# Shaping a Minibinder for a Bacterial STAS Domain

The site on this bacterial STAS domain-containing protein poses a problem of mixed chemistry. Its strands display hydrophobic side chains close to charged ones, so a partner must cover the oily surface without stranding a charge away from water. Here the partner is a 91-residue minibinder. None of these binders has been made or tested, and all structures and binding effects are predictions.

Target sequence: MDFKIINNKGIFEIHGDFTNIQTNQVADYFSNLLDKYYEIIICLKQVDKIDNTAIKVIRSIAAKARRRSKILFVLGKENENITKQLKKANLNIYKNDYAN

Starting binder: MKTIKITKVKDISGMSEEEIALDAMKFIRSAREIIKGFFGEDPLSKNESVVINVETDNAKKSFSNYGKSIDVSDFKDGKKLKLTMEAKKKN

Computed backbone of the complex, before any changes:
Amino acid sequence: MDFKIINNKGIFEIHGDFTNIQTNQVADYFSNLLDKYYEIIICLKQVDKIDNTAIKVIRSIAAKARRRSKILFVLGKENENITKQLKKANLNIYKNDYAN
Amino acid sequence: MKTIKITKVKDISGMSEEEIALDAMKFIRSAREIIKGFFGEDPLSKNESVVINVETDNAKKSFSNYGKSIDVSDFKDGKKLKLTMEAKKKN
Repeated sequence: MDFKIINNKGIFEIHGDFTNIQTNQVADYFSNLLDKYYEIIICLKQVDKIDNTAIKVIRSIAAKARRRSKILFVLGKENENITKQLKKANLNIYKNDYAN
Repeated sequence: MKTIKITKVKDISGMSEEEIALDAMKFIRSAREIIKGFFGEDPLSKNESVVINVETDNAKKSFSNYGKSIDVSDFKDGKKLKLTMEAKKKN
């Protein structure tokens, strides 16, 4: 399993298993990116599996972006390897807040 | 209260999810600079609220306060993408 994060022309792709083992590395990586950029694109199309801890890290990144008035784009929610776990978690990272 | 609204419409037929996200990011950056010029300060200051509206012929979603993630998969099947960035500053 080759876990890695790749910058593909401004799209930050997570590859391989994104589970509790990788969460600190992912959190640190995107936290540093949020210090430098106002808009960040995360792509999940190459993720082989995801767990609840990893979903919490994506939510934490999104919350950090919100606190700093920055924008997070998340691609690849329809990745067949992870869609069931994302649906179970009720996808708070994709929550639409029309009423703000 | 001062309000500014910037809208772009783009044909996204045949564009990938990645291309749409990159294009939306470029628009948001440009709109933010225009709003900063209009207010004389960064629209992300605590005295402003910012709403981003995303519409296609198939869907409409609104995002506020910048901190929301944008899910491009909701829009990739549309033909036209309308992006509106609206900012309000307290007097």

Each mutant is built from, and compared with, the best binder so far, called the working design.

## The first helix and the target's strands

We begin with methionine 25 to serine, in the binder's first helix. The methionine lies against the target's Glu39, Ile41 and Phe73. In this binder, the mutation is predicted to benefit binding, and the mutant becomes the working design. Serine keeps only the Phe73 contact, and binder Ile70 loses a backbone hydrogen bond to target Val74. A gain despite these losses suggests that methionine crowds the site.

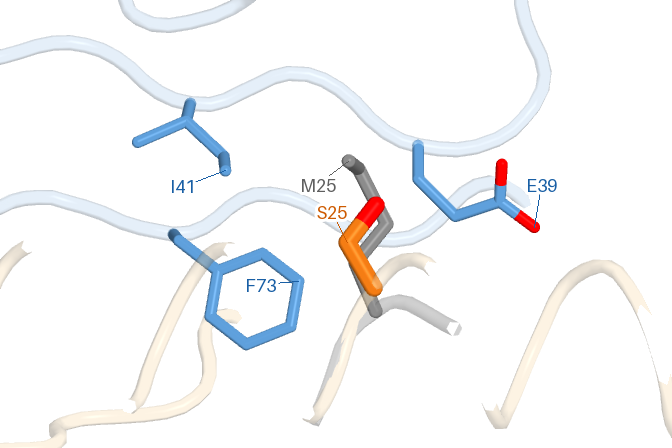
Methionine 25 to serine, with the old side chain gray, the new one orange, and target Glu39, Ile41 and Phe73 blue. These views use one predicted model apiece and draw its polar contacts as dashes; some don't hold up in repeat predictions, and the text doesn't count them.

## The rim of the interface

Aspartate 74 to methionine alters a binder loop residue that grazes target Tyr94. The computed verdict is neutral, so aspartate stays. Methionine finds no lasting partner, while binder Val72 gains contact with target Phe73 and binder Glu17 loses its hydrogen bond to the backbone of target Gly76.

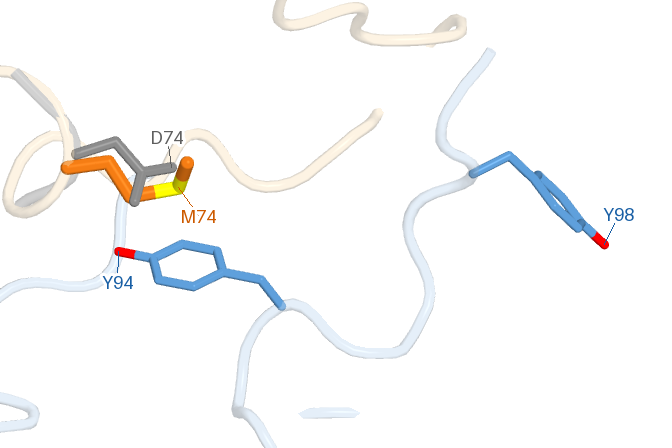
Aspartate 74 to methionine, with target Tyr94 and Tyr98.

Aspartate 74 to serine puts a small polar group in the same spot near target Tyr94. Predicted affinity is essentially unchanged, and the mutation is dropped. Serine also lacks a steady contact, so this position probably contributes little.

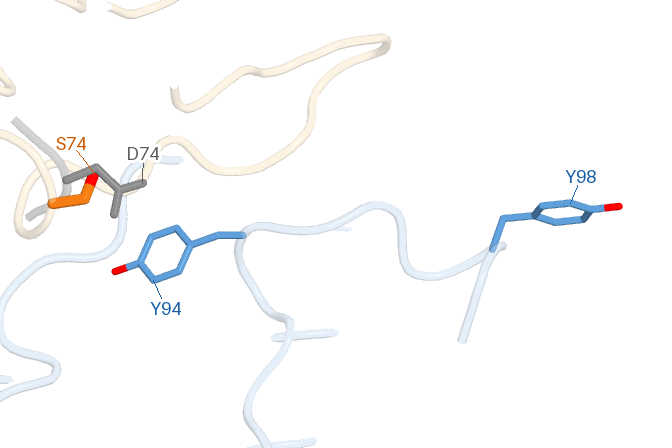
Aspartate 74 to serine, with target Tyr94 and Tyr98.

## The helix face and the long loop

Leucine 22 to arginine replaces a binder helix residue resting on target Ile11 and Ile41. Binding is expected to stay level with the working design, which keeps leucine. Arginine retains Ile11 and hydrogen-bonds to the backbone of target Asn8 and Lys9, perhaps offsetting the lost Ile41 contact.

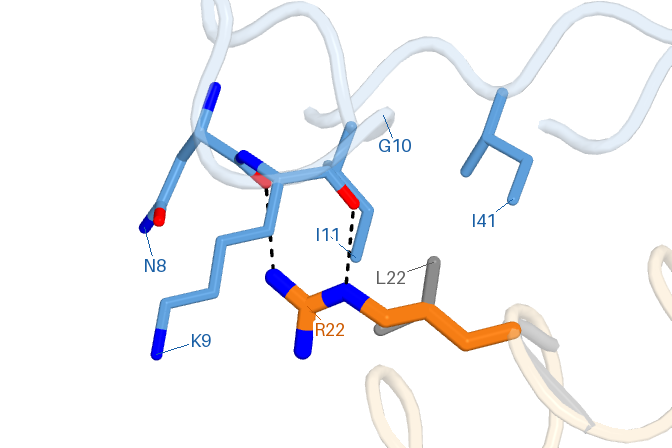
Leucine 22 to arginine, with target Asn8, Lys9, Ile11 and Ile41.

One mutant combines serine 25 to aspartate with lysine 68 to glutamate. The serine touches target Phe73, and the lysine, in the binder's long loop, hydrogen-bonds to the backbone of target Asn96. The pair is predicted to impair binding severely and is discarded. No reliable bound structure emerges. A carboxylate near target Phe73 and acidic Glu39 could be costly, but neither mutation can be blamed alone.

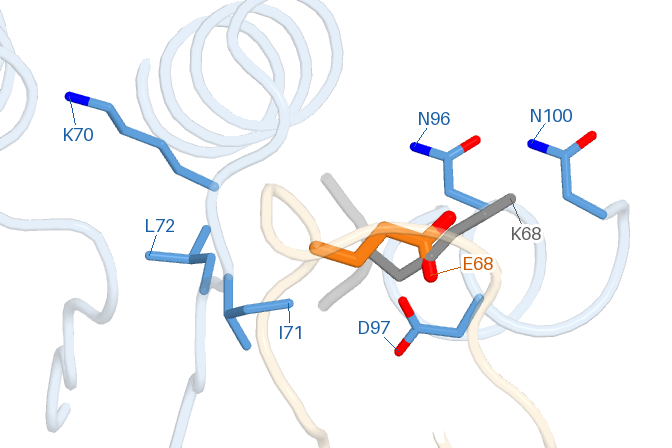
Lysine 68 to glutamate, overlaid on the working design's pose, with target Lys70, Asn96, Asp97 and Asn100.

Tyrosine 66 to phenylalanine removes a hydroxyl from a binder loop residue that brushes target Arg66 and Ser69. Applied here, it is predicted to be neutral and is not kept. Both contacts remain faint, suggesting that the hydroxyl does little. Elsewhere, binder Val72 gains contact with target Phe73.

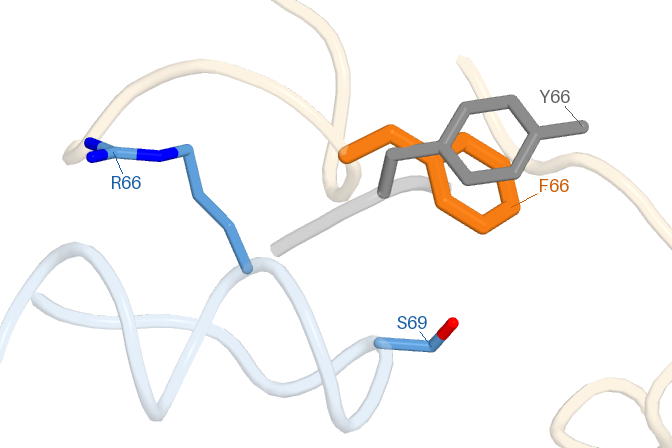
Tyrosine 66 to phenylalanine, with target Arg66 and Ser69.

Serine 69 to alanine changes a binder loop residue that just reaches target Leu72. The modelled effect is neutral, so serine remains. Alanine nestles against target Leu72 and Ile93, binder Ser25 meets target Glu39, and binder Ile70 regains its backbone bond to target Val74. The contacts do not explain why no gain follows.

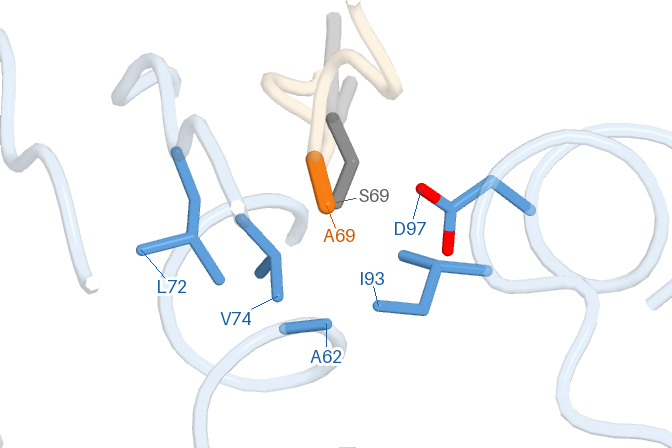
Binder serine 69 to alanine, with target Leu72, Val74 and Ile93.

Lysine 61 to alanine shortens a binder loop side chain lying against target Tyr98. Computed affinity is about the same, and lysine is retained. Alanine makes no persistent contact, so the packing on Tyr98 appears dispensable.

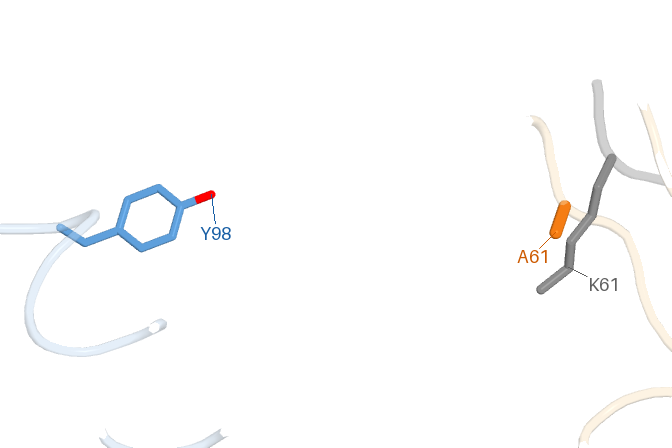
Lysine 61 to alanine, with target Tyr98.

Glycine 67 to serine adds a side chain where the binder loop skims target Ala62, Ala65, Arg66 and Lys70. Binding is expected to hold level, and the working design stands. Serine leans on Arg66, probably too small a contact to matter.

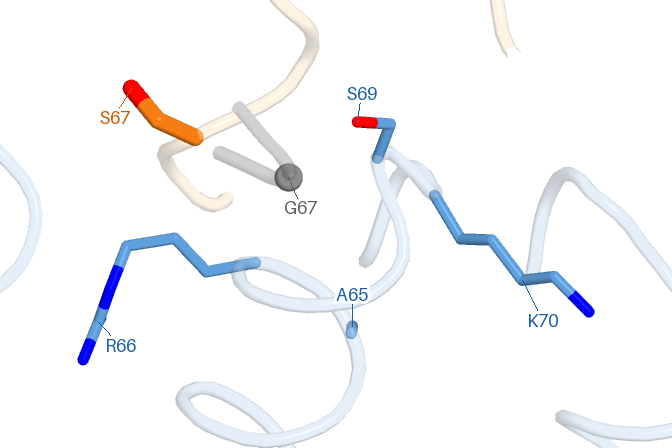
Glycine 67 to serine, with target Ala65, Arg66, Ser69 and Lys70.

Asparagine 65 to glutamine lengthens a binder loop amide in marginal contact with target Ser69. It probably makes no difference to modelled binding and is set aside. The longer amide finds no stable partner, so the extra reach seems to offer nothing.

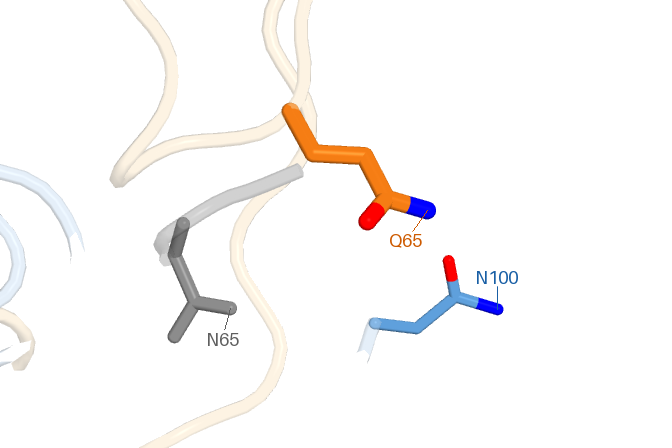
Asparagine 65 to glutamine, with the earlier binder overlaid on the new pose and target Asn100 shown.

Lysine 61 to tyrosine offers an aromatic ring where the binder's lysine meets target Tyr98. This mutation is predicted to be neutral and is not adopted. The ring also rests on Tyr98. Since lysine, alanine and tyrosine fare alike, the position seems to bear little load.

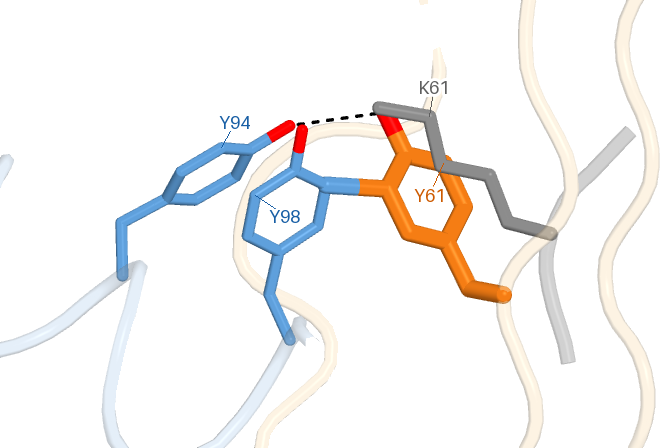
Lysine 61 to tyrosine, with target Tyr94 and Tyr98.

## Along the first helix

Glutamate 18 to methionine is paired with lysine 68 to arginine. The helix glutamate touches target Ile11 and Leu75 and forms a salt bridge with target Lys45, while the loop lysine bonds to the backbone of target Asn96. The computed verdict is unfavorable, and both are dropped.

Methionine keeps the hydrophobic contacts but cannot pair with Lys45, and binder Glu17 loses its own bonds to target Lys45 and Gly76. The new arginine sits near the like charge of target Arg66. Lost attraction, added repulsion or both could be responsible.

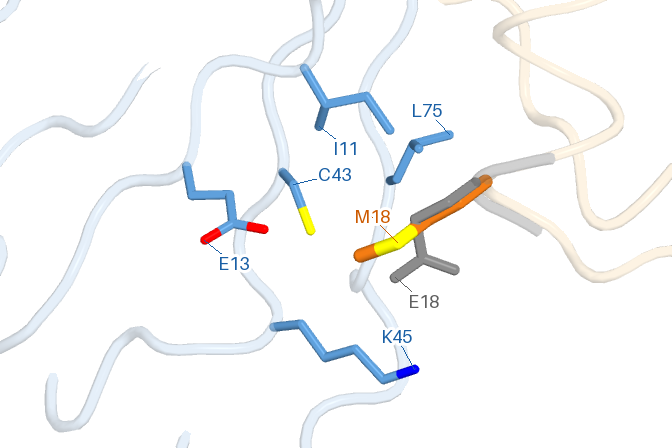
Glutamate 18 to methionine, with target Ile11, Lys45 and Leu75.

Serine 25 to phenylalanine enlarges the binder residue touching target Phe73. Predicted affinity is reduced, so serine stays. The ring presses against target Glu39, Ile40, Ile41 and Phe73. Like methionine, it touches more than serine yet fares worse, which suggests that bulk here hinders the seating of the helix.

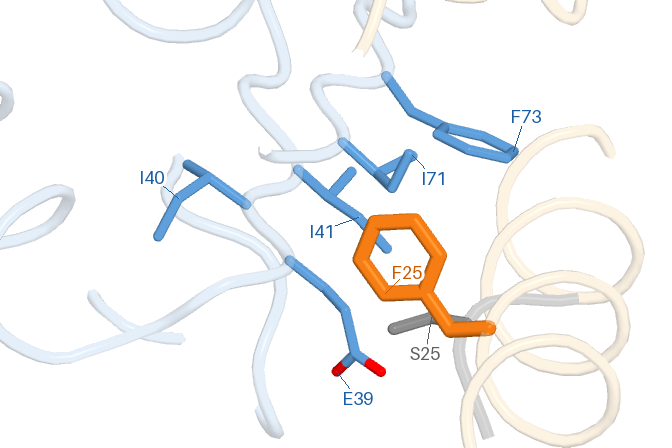
Serine 25 to phenylalanine, with target Glu39, Ile40, Ile41 and Phe73.

Glutamate 17 to asparagine comes with leucine 22 to isoleucine. On the target, the glutamate pairs with Lys45, touches Leu75 and bonds to the Gly76 backbone, while the leucine covers Ile11 and Ile41. Binding is expected to decrease relative to the working design, which is retained.

Asparagine only grazes target Leu75 and Glu78, isoleucine keeps just Ile11, and binder Glu18 no longer lies against Lys45. The missing salt bridge and the thinner hydrophobic cover are both plausible causes.

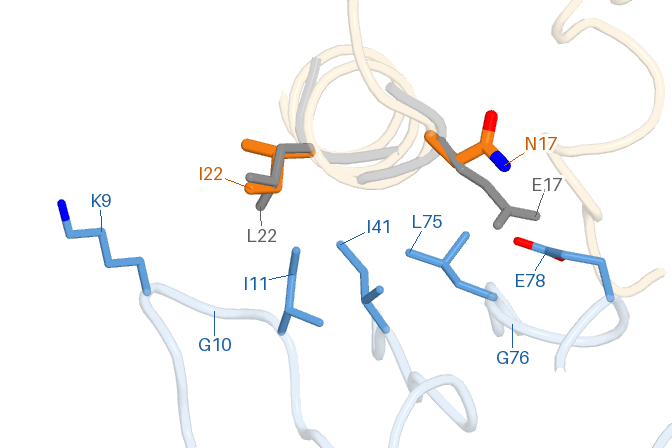
Leucine 22 to isoleucine and glutamate 17 to asparagine, with target Ile11, Ile41, Leu75, Gly76 and Glu78.

Isoleucine 28 to alanine changes a binder helix residue in light contact with target Glu39 and Phe73. It is predicted to improve binding greatly, and the mutant becomes the working design. Alanine settles against Glu39 and the binder shifts, bringing its Leu44 onto target Tyr38 and Arg68 and its Val50 onto target Ser69. The smaller, helix-favoring residue probably allows a better overall fit.

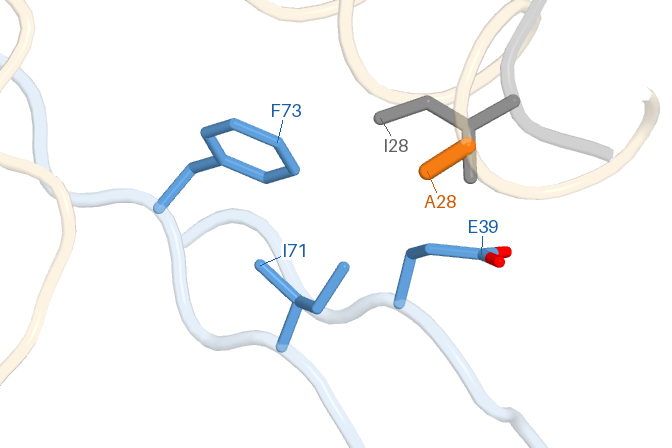
Isoleucine 28 to alanine, with target Glu39, Ile71 and Phe73.

## The flanking loops

Leucine 44 to threonine accompanies serine 62 to threonine, both in binder loops. The leucine contacts target Tyr38, Arg68, Ser69 and Lys70, whereas the serine has no steady partner. Together, the mutations are predicted to benefit binding, and both are kept.

Binder Thr44 retains only Tyr38, Thr62 still has no lasting contact, and the backbone of binder Val50 gains a hydrogen bond to target Ser69. A small polar residue at 44 may suit this polar patch, but the two mutations' effects cannot be separated.

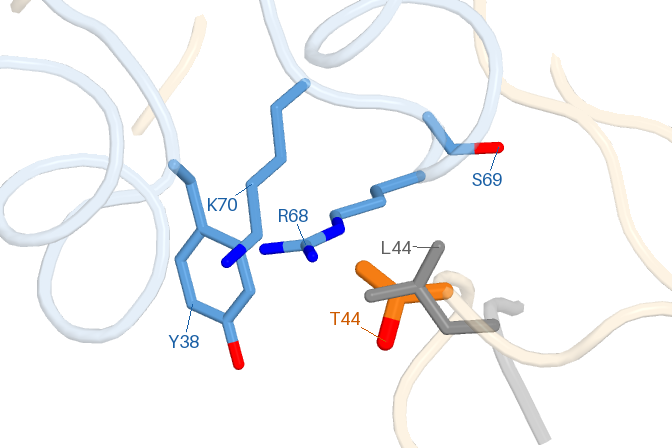
Leucine 44 to threonine, with target Tyr38, Arg68, Ser69 and Lys70.

## The whole interface

The best design carries Ser25, Ala28, Thr44 and Thr62. It is predicted to bind far better than the starting binder, and its interface is modelled with confidence.

Final binder: MKTIKITKVKDISGMSEEEIALDASKFARSAREIIKGFFGEDPTSKNESVVINVETDNAKKTFSNYGKSIDVSDFKDGKKLKLTMEAKKKN

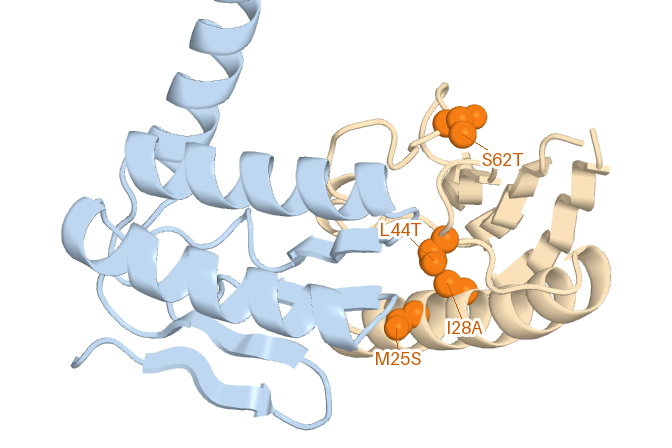
The final complex, with the target pale blue, the binder pale orange and the mutated side chains as orange spheres.

The predictions favor hydrophobic cover for the target's strands. Binder Ala21, Leu22 and Ala24 cover target Ile11, Ile41 and Phe73, and binder Ile52 and Met85 meet target Ile71. Binder Ile70 and Val72 add nonpolar packing and pair their backbone with target Leu72 and Val74.

Complementary charges surround this center. Binder Glu17 and Glu18 pair with target Lys45, and both mutants that disrupt this pairing fare worse, although each carries a second mutation. Binder Arg32, Asp71 and Lys76 pair with target Glu39, Lys77 and Glu78, respectively, but no mutant tests them.

Above all, the predictions favor small, uncharged side chains at binder positions 25 and 28, with a further gain from threonines at 44 and 62 together. The substitutions tried at 61, 65, 66, 67, 69 and 74 matter little. The results argue against bulk at 25 and, more tentatively, against acids at 25 and 68 or an arginine beside target Arg66.